# Nanobody substitutions against a Seonamhaeicola protein

The target was a carboxypeptidase-like regulatory domain-containing protein from Seonamhaeicola.

Target sequence: MKTIKLLLLLFFVGNSYLHAQKITGKVSSSKKGLHAVKVYLKGTAKESTTDKSGLFTIENVEPGTYTIVASYDGYKNVEKEITVEGHVTIIRLVLKEDES

Starting nanobody, numbered sequentially: QVQLQESGGGLVQAGGSLRLTCALSERPSGLNSEGWFRQPPGKEREFVASLRLSGGITHYTDSVKGRFTISRDNAENTLYLQMNSLKTEDTAVYYCAALVRRPNDENLYTLYWGQGTQVTVSS

Computed backbone of the complex, before any changes:
Amino acid sequence: MKTIKLLLLLFFVGNSYLHAQKITGKVSSSKKGLHAVKVYLKGTAKESTTDKSGLFTIENVEPGTYTIVASYDGYKNVEKEITVEGHVTIIRLVLKEDES
Amino acid sequence: QVQLQESGGGLVQAGGSLRLTCALSERPSGLNSEGWFRQPPGKEREFVASLRLSGGITHYTDSVKGRFTISRDNAENTLYLQMNSLKTEDTAVYYCAALVRRPNDENLYTLYWGQGTQVTVSS
């Protein structure tokens, strides 16, 4: 099995053309996109705000594992662990109203 | 983890044809869609064509409709782009792409692409 040698080869090739990755996605509640939701990677300066359709993009993300957070007034925060490992990570986040 | 290798690029005169090939090393369990992107000189990477594995649904950017055809050989785990009636504006690096749904999370996908193959269309 050449799995270890293949991984080392990919490491060298990947470093030759490695580019910052991006995260894109949609924030919704009850299948409706939510406008102006703050979306950020915990412990970093990386953040975005959703558009009128609930879509967001976070640019220039280094590969790694992060906690992505969606925060919106009147809703419970959503936190989700994600791994950024391809070229684009695509995620849907669903918020629930804070009914207290 | 998903490995894609493009081939079939080259130099061709306008009006000519090329067929691009993309081999996936192994079919990932969550493979949802495959497609082609291209990066023209001095421009950003742009969508060309896609094929959704479920149902075989295809989409094309307007500038290639009727000239390019995306197809897949499931037995060989290989994606094709047949490019006919090539124009100088089709000159670009062409990238094969795979959209993979992450296991146990219907809301998380990753897009992978290869290193690209150069297509040059001369007048």

All structures and binding changes described here were computational predictions, not experimental observations.

## CDR3 along the target strand

The first candidate, L99→V/R102→H/D105→Y/L111→V, was predicted to bind more weakly than the starting design, which remained the template. In the template's CDR3, R102 and D105 formed salt bridges with target E85 and K80, while L99 grazed target I90. Binder L111 packed against target V88 and made backbone hydrogen bonds with H87 and V88. The candidate could not be placed reliably, so lost charge pairing and reduced packing were both possible causes.

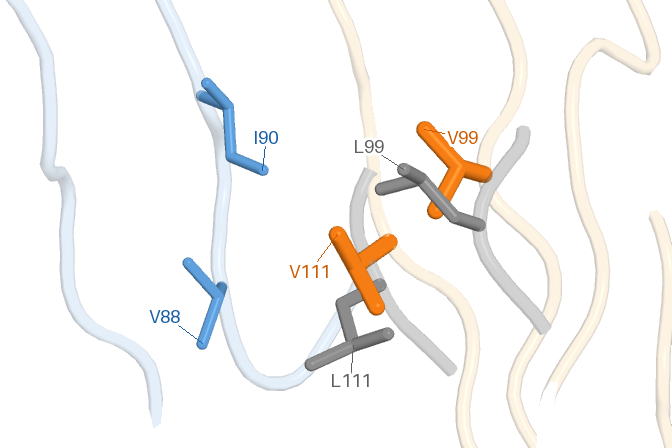
L111→V and L99→V near target V88 and I90, with old side chains gray, new ones orange and target residues blue. Dashes in these pictures mark polar contacts in a single prediction; the text goes by what most predictions agree on, which may be fewer bonds.

T110→G/L111→F left predicted binding essentially unchanged and was not retained. Binder T110 had rested against target G86, whereas glycine only brushed V88. Phenylalanine preserved the leucine's backbone bonds and V88 packing, suggesting room for a larger nonpolar group, at least beside glycine.

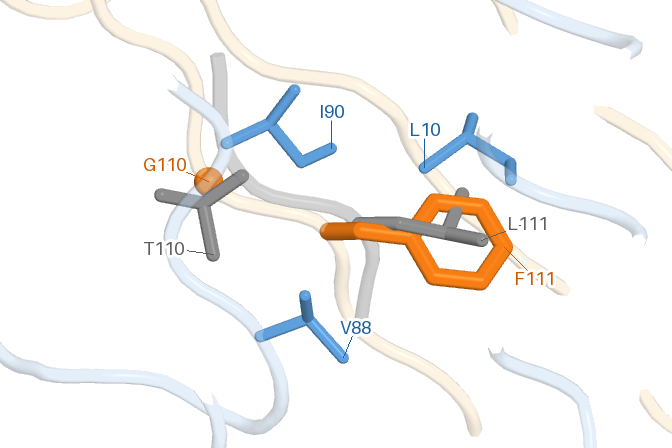
L111→F and T110→G with target L10, V88 and I90, the old binder overlaid on the new pose.

L111→Y alone was expected to reduce affinity and was discarded. No dependable pose replaced the leucine's contacts with target H87 and V88. Tyrosine's hydroxyl may have suited this nonpolar site poorly, or the earlier phenylalanine may have needed its neighbouring glycine.

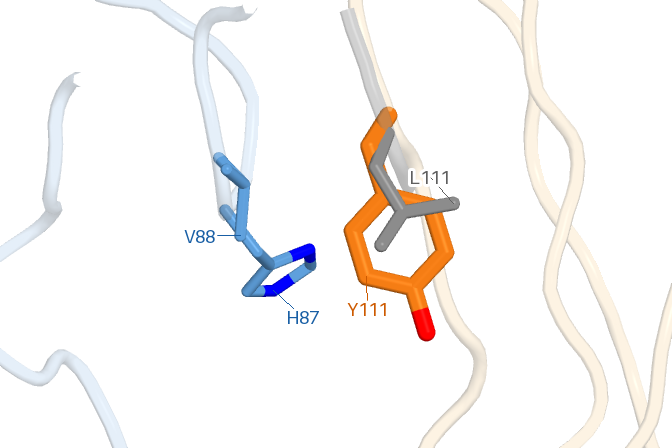
L111→Y with target H87 and V88, the variant overlaid on the template's pose.

With L108→I, predicted binding stayed about the same, and the template was kept. Leucine had packed against target I82 and I91, while isoleucine retained only I91 in a shifted pose. This hydrophobic patch apparently accepted either shape.

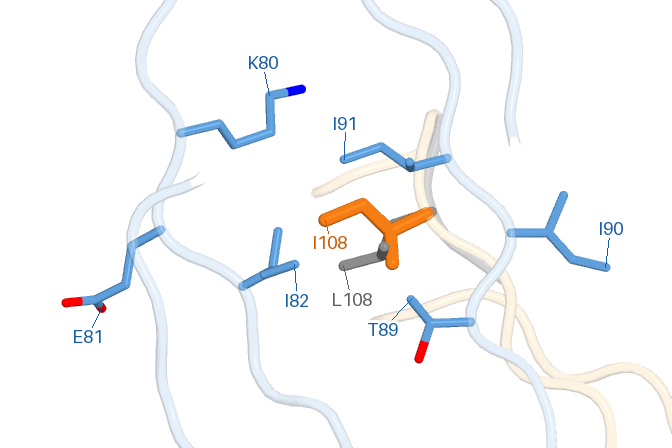
L108→I among target K80, E81, I82, T89, I90 and I91.

Y112→I likewise made little difference to expected affinity and was set aside. The tyrosine had lain against target G86, whereas isoleucine made only glancing contact with G86 and H87. New packing between binder R45 and target L18 may have compensated.

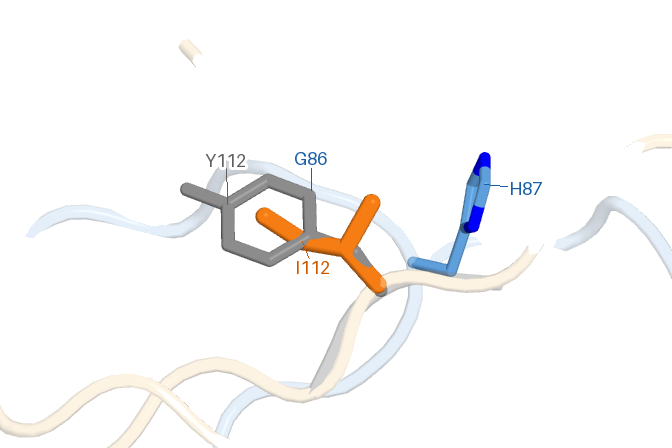
Y112→I beside target G86 and H87, the old binder overlaid on the new pose.

## CDR3 and the other binder loops

E34→L/Y109→W was predicted to bind much more tightly and became the template. Binder position 34, in CDR1, had no persistent target contact before or after. At 109, tryptophan kept the tyrosine's backbone hydrogen bond to target I90 and added packing against I90 and R92, while binder T110 gained packing on target E85. The broad indole ring plausibly covered the isoleucine and the arginine's aliphatic stem, although this pair did not separate its contribution from that of L34.

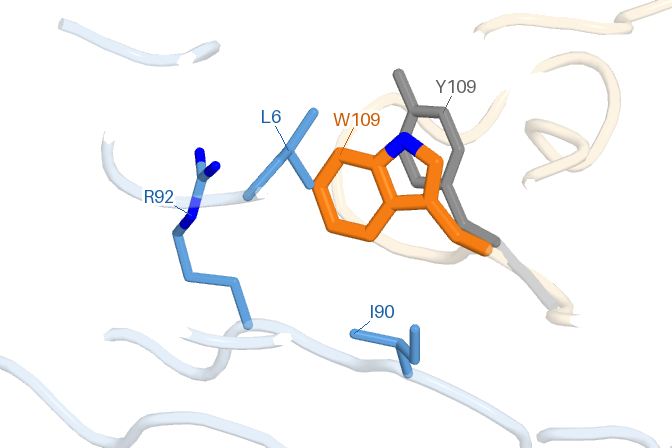
Y109→W with target L6, I90 and R92, the old binder overlaid on the new pose.

R102→H had no appreciable effect on predicted binding and was not adopted. Arginine had hydrogen-bonded to the backbone of target T83 and both packed and paired its charge with E85. Histidine held no lasting contact, and binder T110 moved its packing from target E85 to G86. The salt bridge thus seemed dispensable, perhaps because water competes effectively for surface charges.

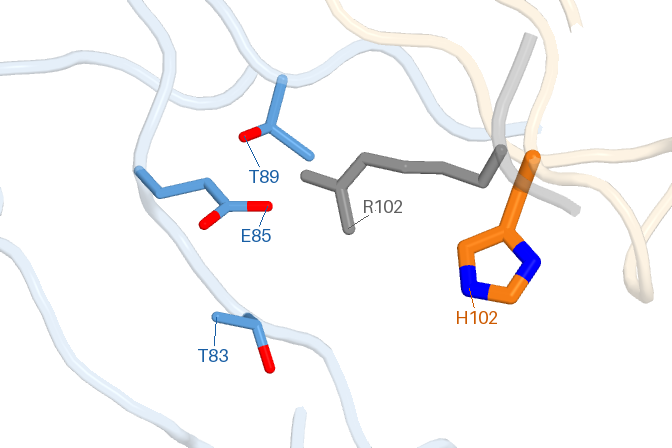
R102→H near target T83, E85 and T89.

Predicted binding was far weaker for N32→Y/R52→W/L99→F/Y112→L, which was rejected. Binder N32 in CDR1 and R52 in CDR2 had no regular target contacts, L99 skimmed target I90, and Y112 covered G86. The added aromatic bulk may have disturbed the binder's loops, but without a reliable pose the cause remained unresolved.

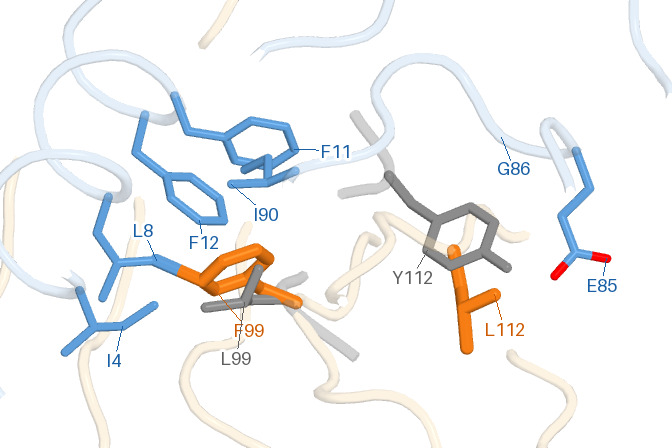
L99→F and Y112→L with target I4, L8, F11, F12, E85, G86 and I90.

N107→Y/L108→G/W109→M/L111→S was also expected to reduce affinity sharply and was dropped. Binder residues 107, 109 and 111 had paired their backbones with the target strand from H87 to R92, and L108 had packed on target I91. No convincing complex emerged. Removing so much hydrophobic surface, while adding a flexible glycine, probably undermined the pairing.

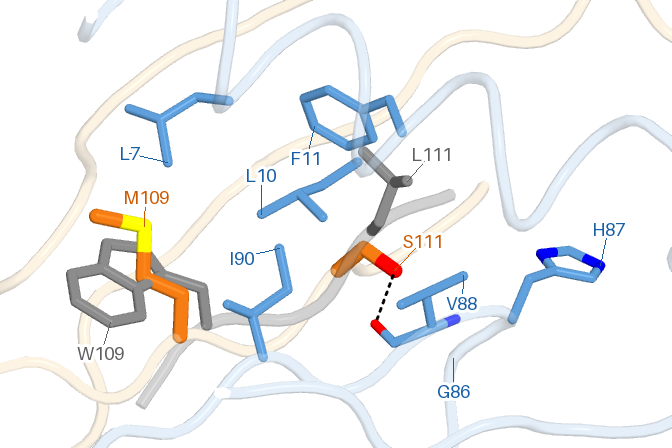
L111→S and W109→M with target L7, L10, F11, G86, H87, V88 and I90.

## The target loop at E85 and G86

T110→S was expected to enhance affinity and was carried into the template. Threonine had packed on target E85, whereas serine touched E85 and V88 only lightly. As the pose shifted, binder R102 gained a hydrogen bond to target T89 and W109 lost its packing on R92. Removing a methyl group may have let the loop settle more favorably, though the contacts offered no clear explanation.

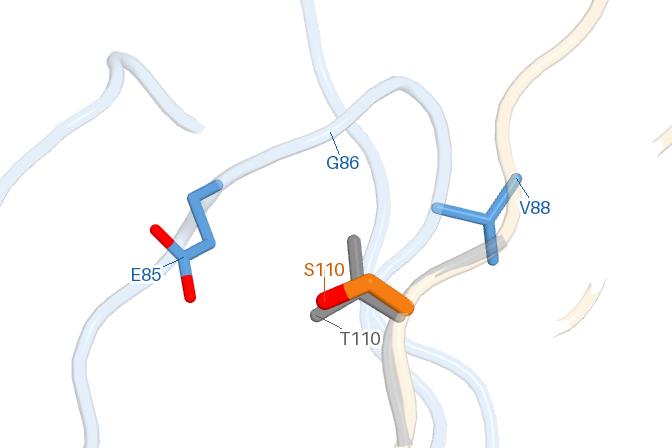
T110→S beside target E85, G86 and V88.

The candidate L99→T/R102→H/N107→W/Y112→A was predicted to bind much more weakly, so the template stood. Binder L99 had grazed target I90, R102 had engaged T83, E85 and T89, N107 had paired with R92, and Y112 had covered G86. The new binding mode was uncertain. Since histidine at 102 had been tolerated earlier, crowding at 107 or lost surface at 99 or 112 seemed likelier causes.

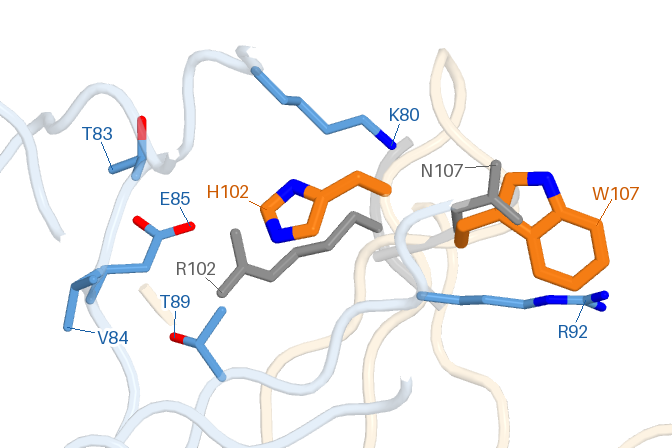
N107→W and R102→H with target K80, T83, V84, E85, T89 and R92.

Predicted binding was stronger with N32→S/L99→I/R102→H/Y112→W, which became the template. Binder S32 and I99 made no sustained target contact, and H102 replaced the arginine's polar network with a faint touch on target T83. W112, however, spanned target E85 and G86, where tyrosine had covered only G86. In the shifted pose, binder S110 packed on target E85 and L111 reached I90. A wide ring could suit the backbone exposed at a glycine, but no substitution could be credited individually.

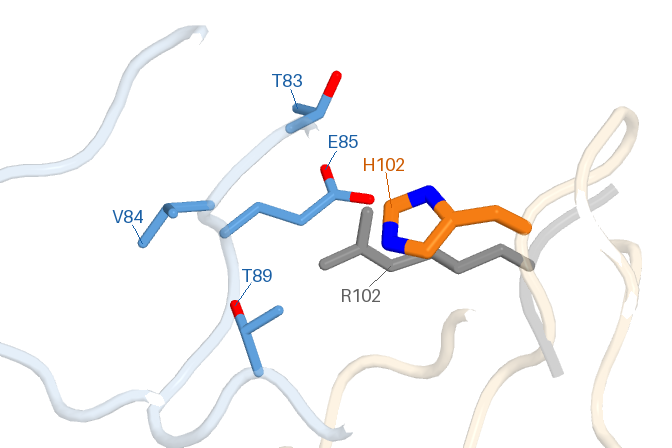
R102→H with target T83, V84, E85 and T89.

H102→N gave comparable predicted binding and was not kept. Both side chains merely brushed target T83, consistent with a minor role for this position. New packing between binder I99 and target L10 brought no evident benefit.

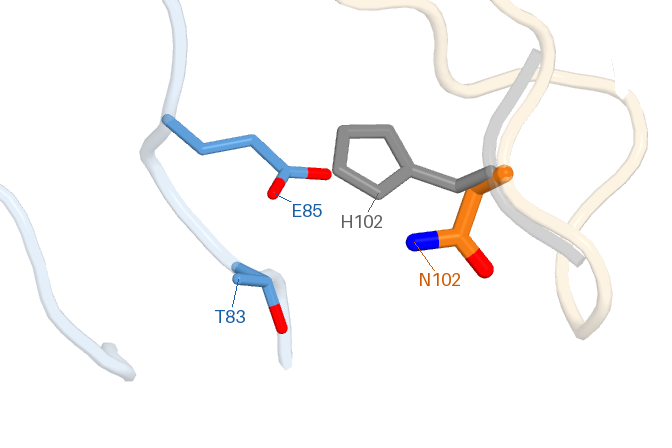
H102→N near target T83 and E85, the old binder overlaid on the new pose.

## The target surface from K80 to R92

N107→S/S110→R/L111→E/W112→M was expected to reduce affinity greatly and was rejected. In the template, binder N107 hydrogen-bonded to and packed against target R92, S110 and W112 lay on E85, and L111 contacted V88 and I90. The candidate had no trustworthy pose. Placing glutamate against those hydrophobic residues was a plausible liability, as was a long arginine where serine had fitted.

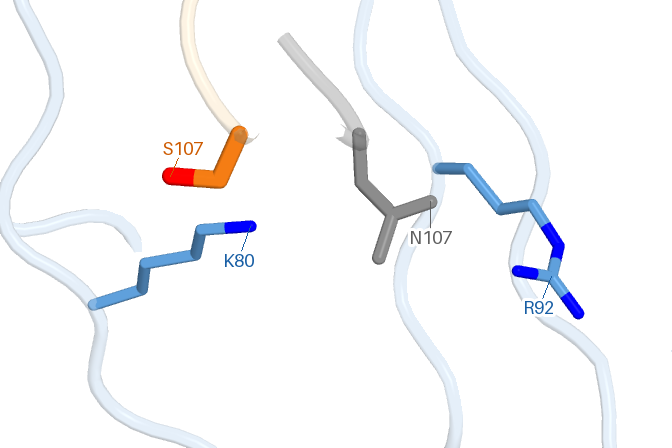
N107→S with target K80 and R92, the variant overlaid on the template's pose.

For W109→V, predicted binding was much weaker, and tryptophan was retained. Valine preserved the backbone hydrogen bond to target I90 but no longer packed against it. Binder S110 and L111 also lost their packing on target E85 and I90, respectively. This single substitution suggested that the large ring both supplied contact and positioned its neighbours.

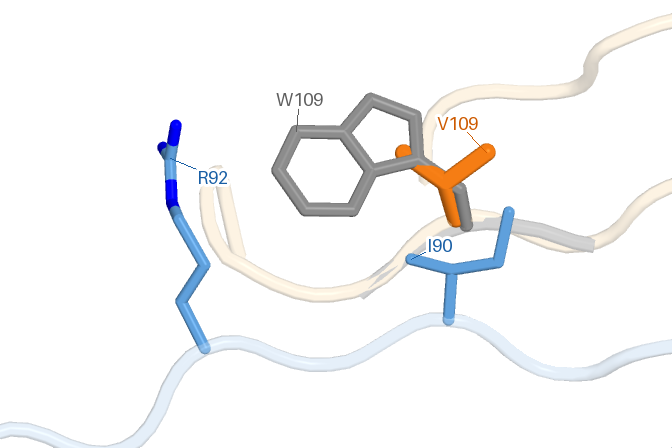
W109→V beside target I90 and R92.

H102→R/D105→P/L111→Y/W112→Q was predicted to bind far more weakly and was not adopted. Binder H102 had contributed little contact, but the other substitutions removed the charge paired with target K80, the leucine on V88 and I90, and the ring over E85 and G86. With no reliable pose, their effects were inseparable, although L111→Y had already been unfavorable alone.

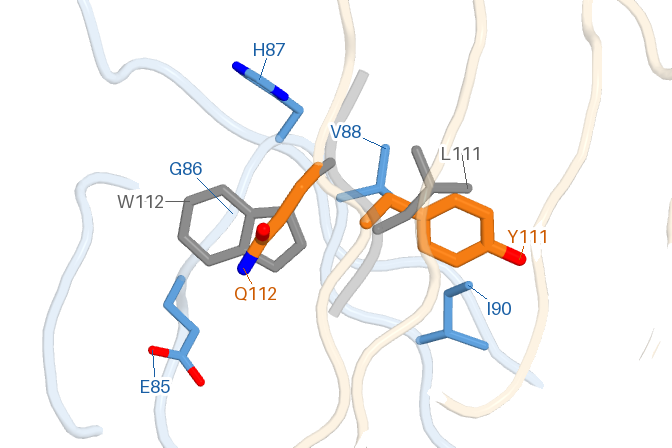
L111→Y and W112→Q with target E85, G86, H87, V88 and I90, the variant overlaid on the template's pose.

## The resulting interface

The best design carried N32→S/E34→L/L99→I/R102→H/Y109→W/T110→S/Y112→W. It had a confidently modelled interface and was predicted to bind much more tightly than the starting nanobody.

Final sequence: QVQLQESGGGLVQAGGSLRLTCALSERPSGLSSLGWFRQPPGKEREFVASLRLSGGITHYTDSVKGRFTISRDNAENTLYLQMNSLKTEDTAVYYCAAIVRHPNDENLWSLWWGQGTQVTVSS

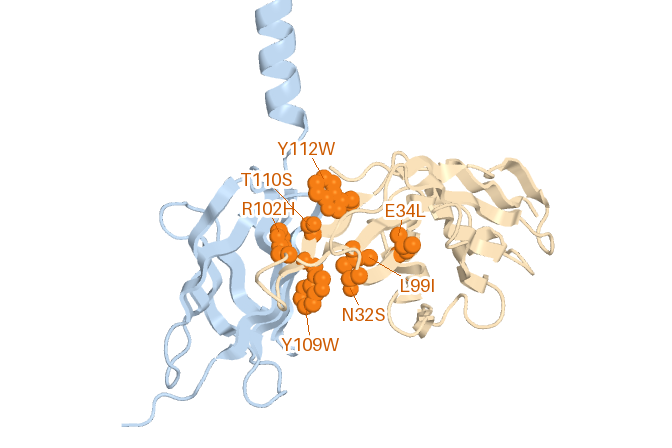
The final complex, with the target pale blue, the binder pale orange and side chains differing from the start as orange spheres.

The predictions favored a CDR3 whose backbone paired with target H87, V88, I90 and R92 through binder positions 107, 109 and 111, continued by framework W113 against target H87 and V88. The clearest side-chain preferences were tryptophan at binder 109, covering target I90, and a small serine at 110 beside target E85. Nonpolar residues suited binder 108, facing target I82 and I91, and binder 111, facing V88 and I90. Tryptophan at binder 112 fitted over target E85 and G86, although its benefit was never isolated. Binder D105 and N107 supplied polar partners for target K80 and R92 but were changed only in combinations, while position 102 did not need a positive charge.

The predictions argued against shrinking binder 109 to valine, placing tyrosine or other polar residues at 111, and stripping several packing side chains from the paired strand at once.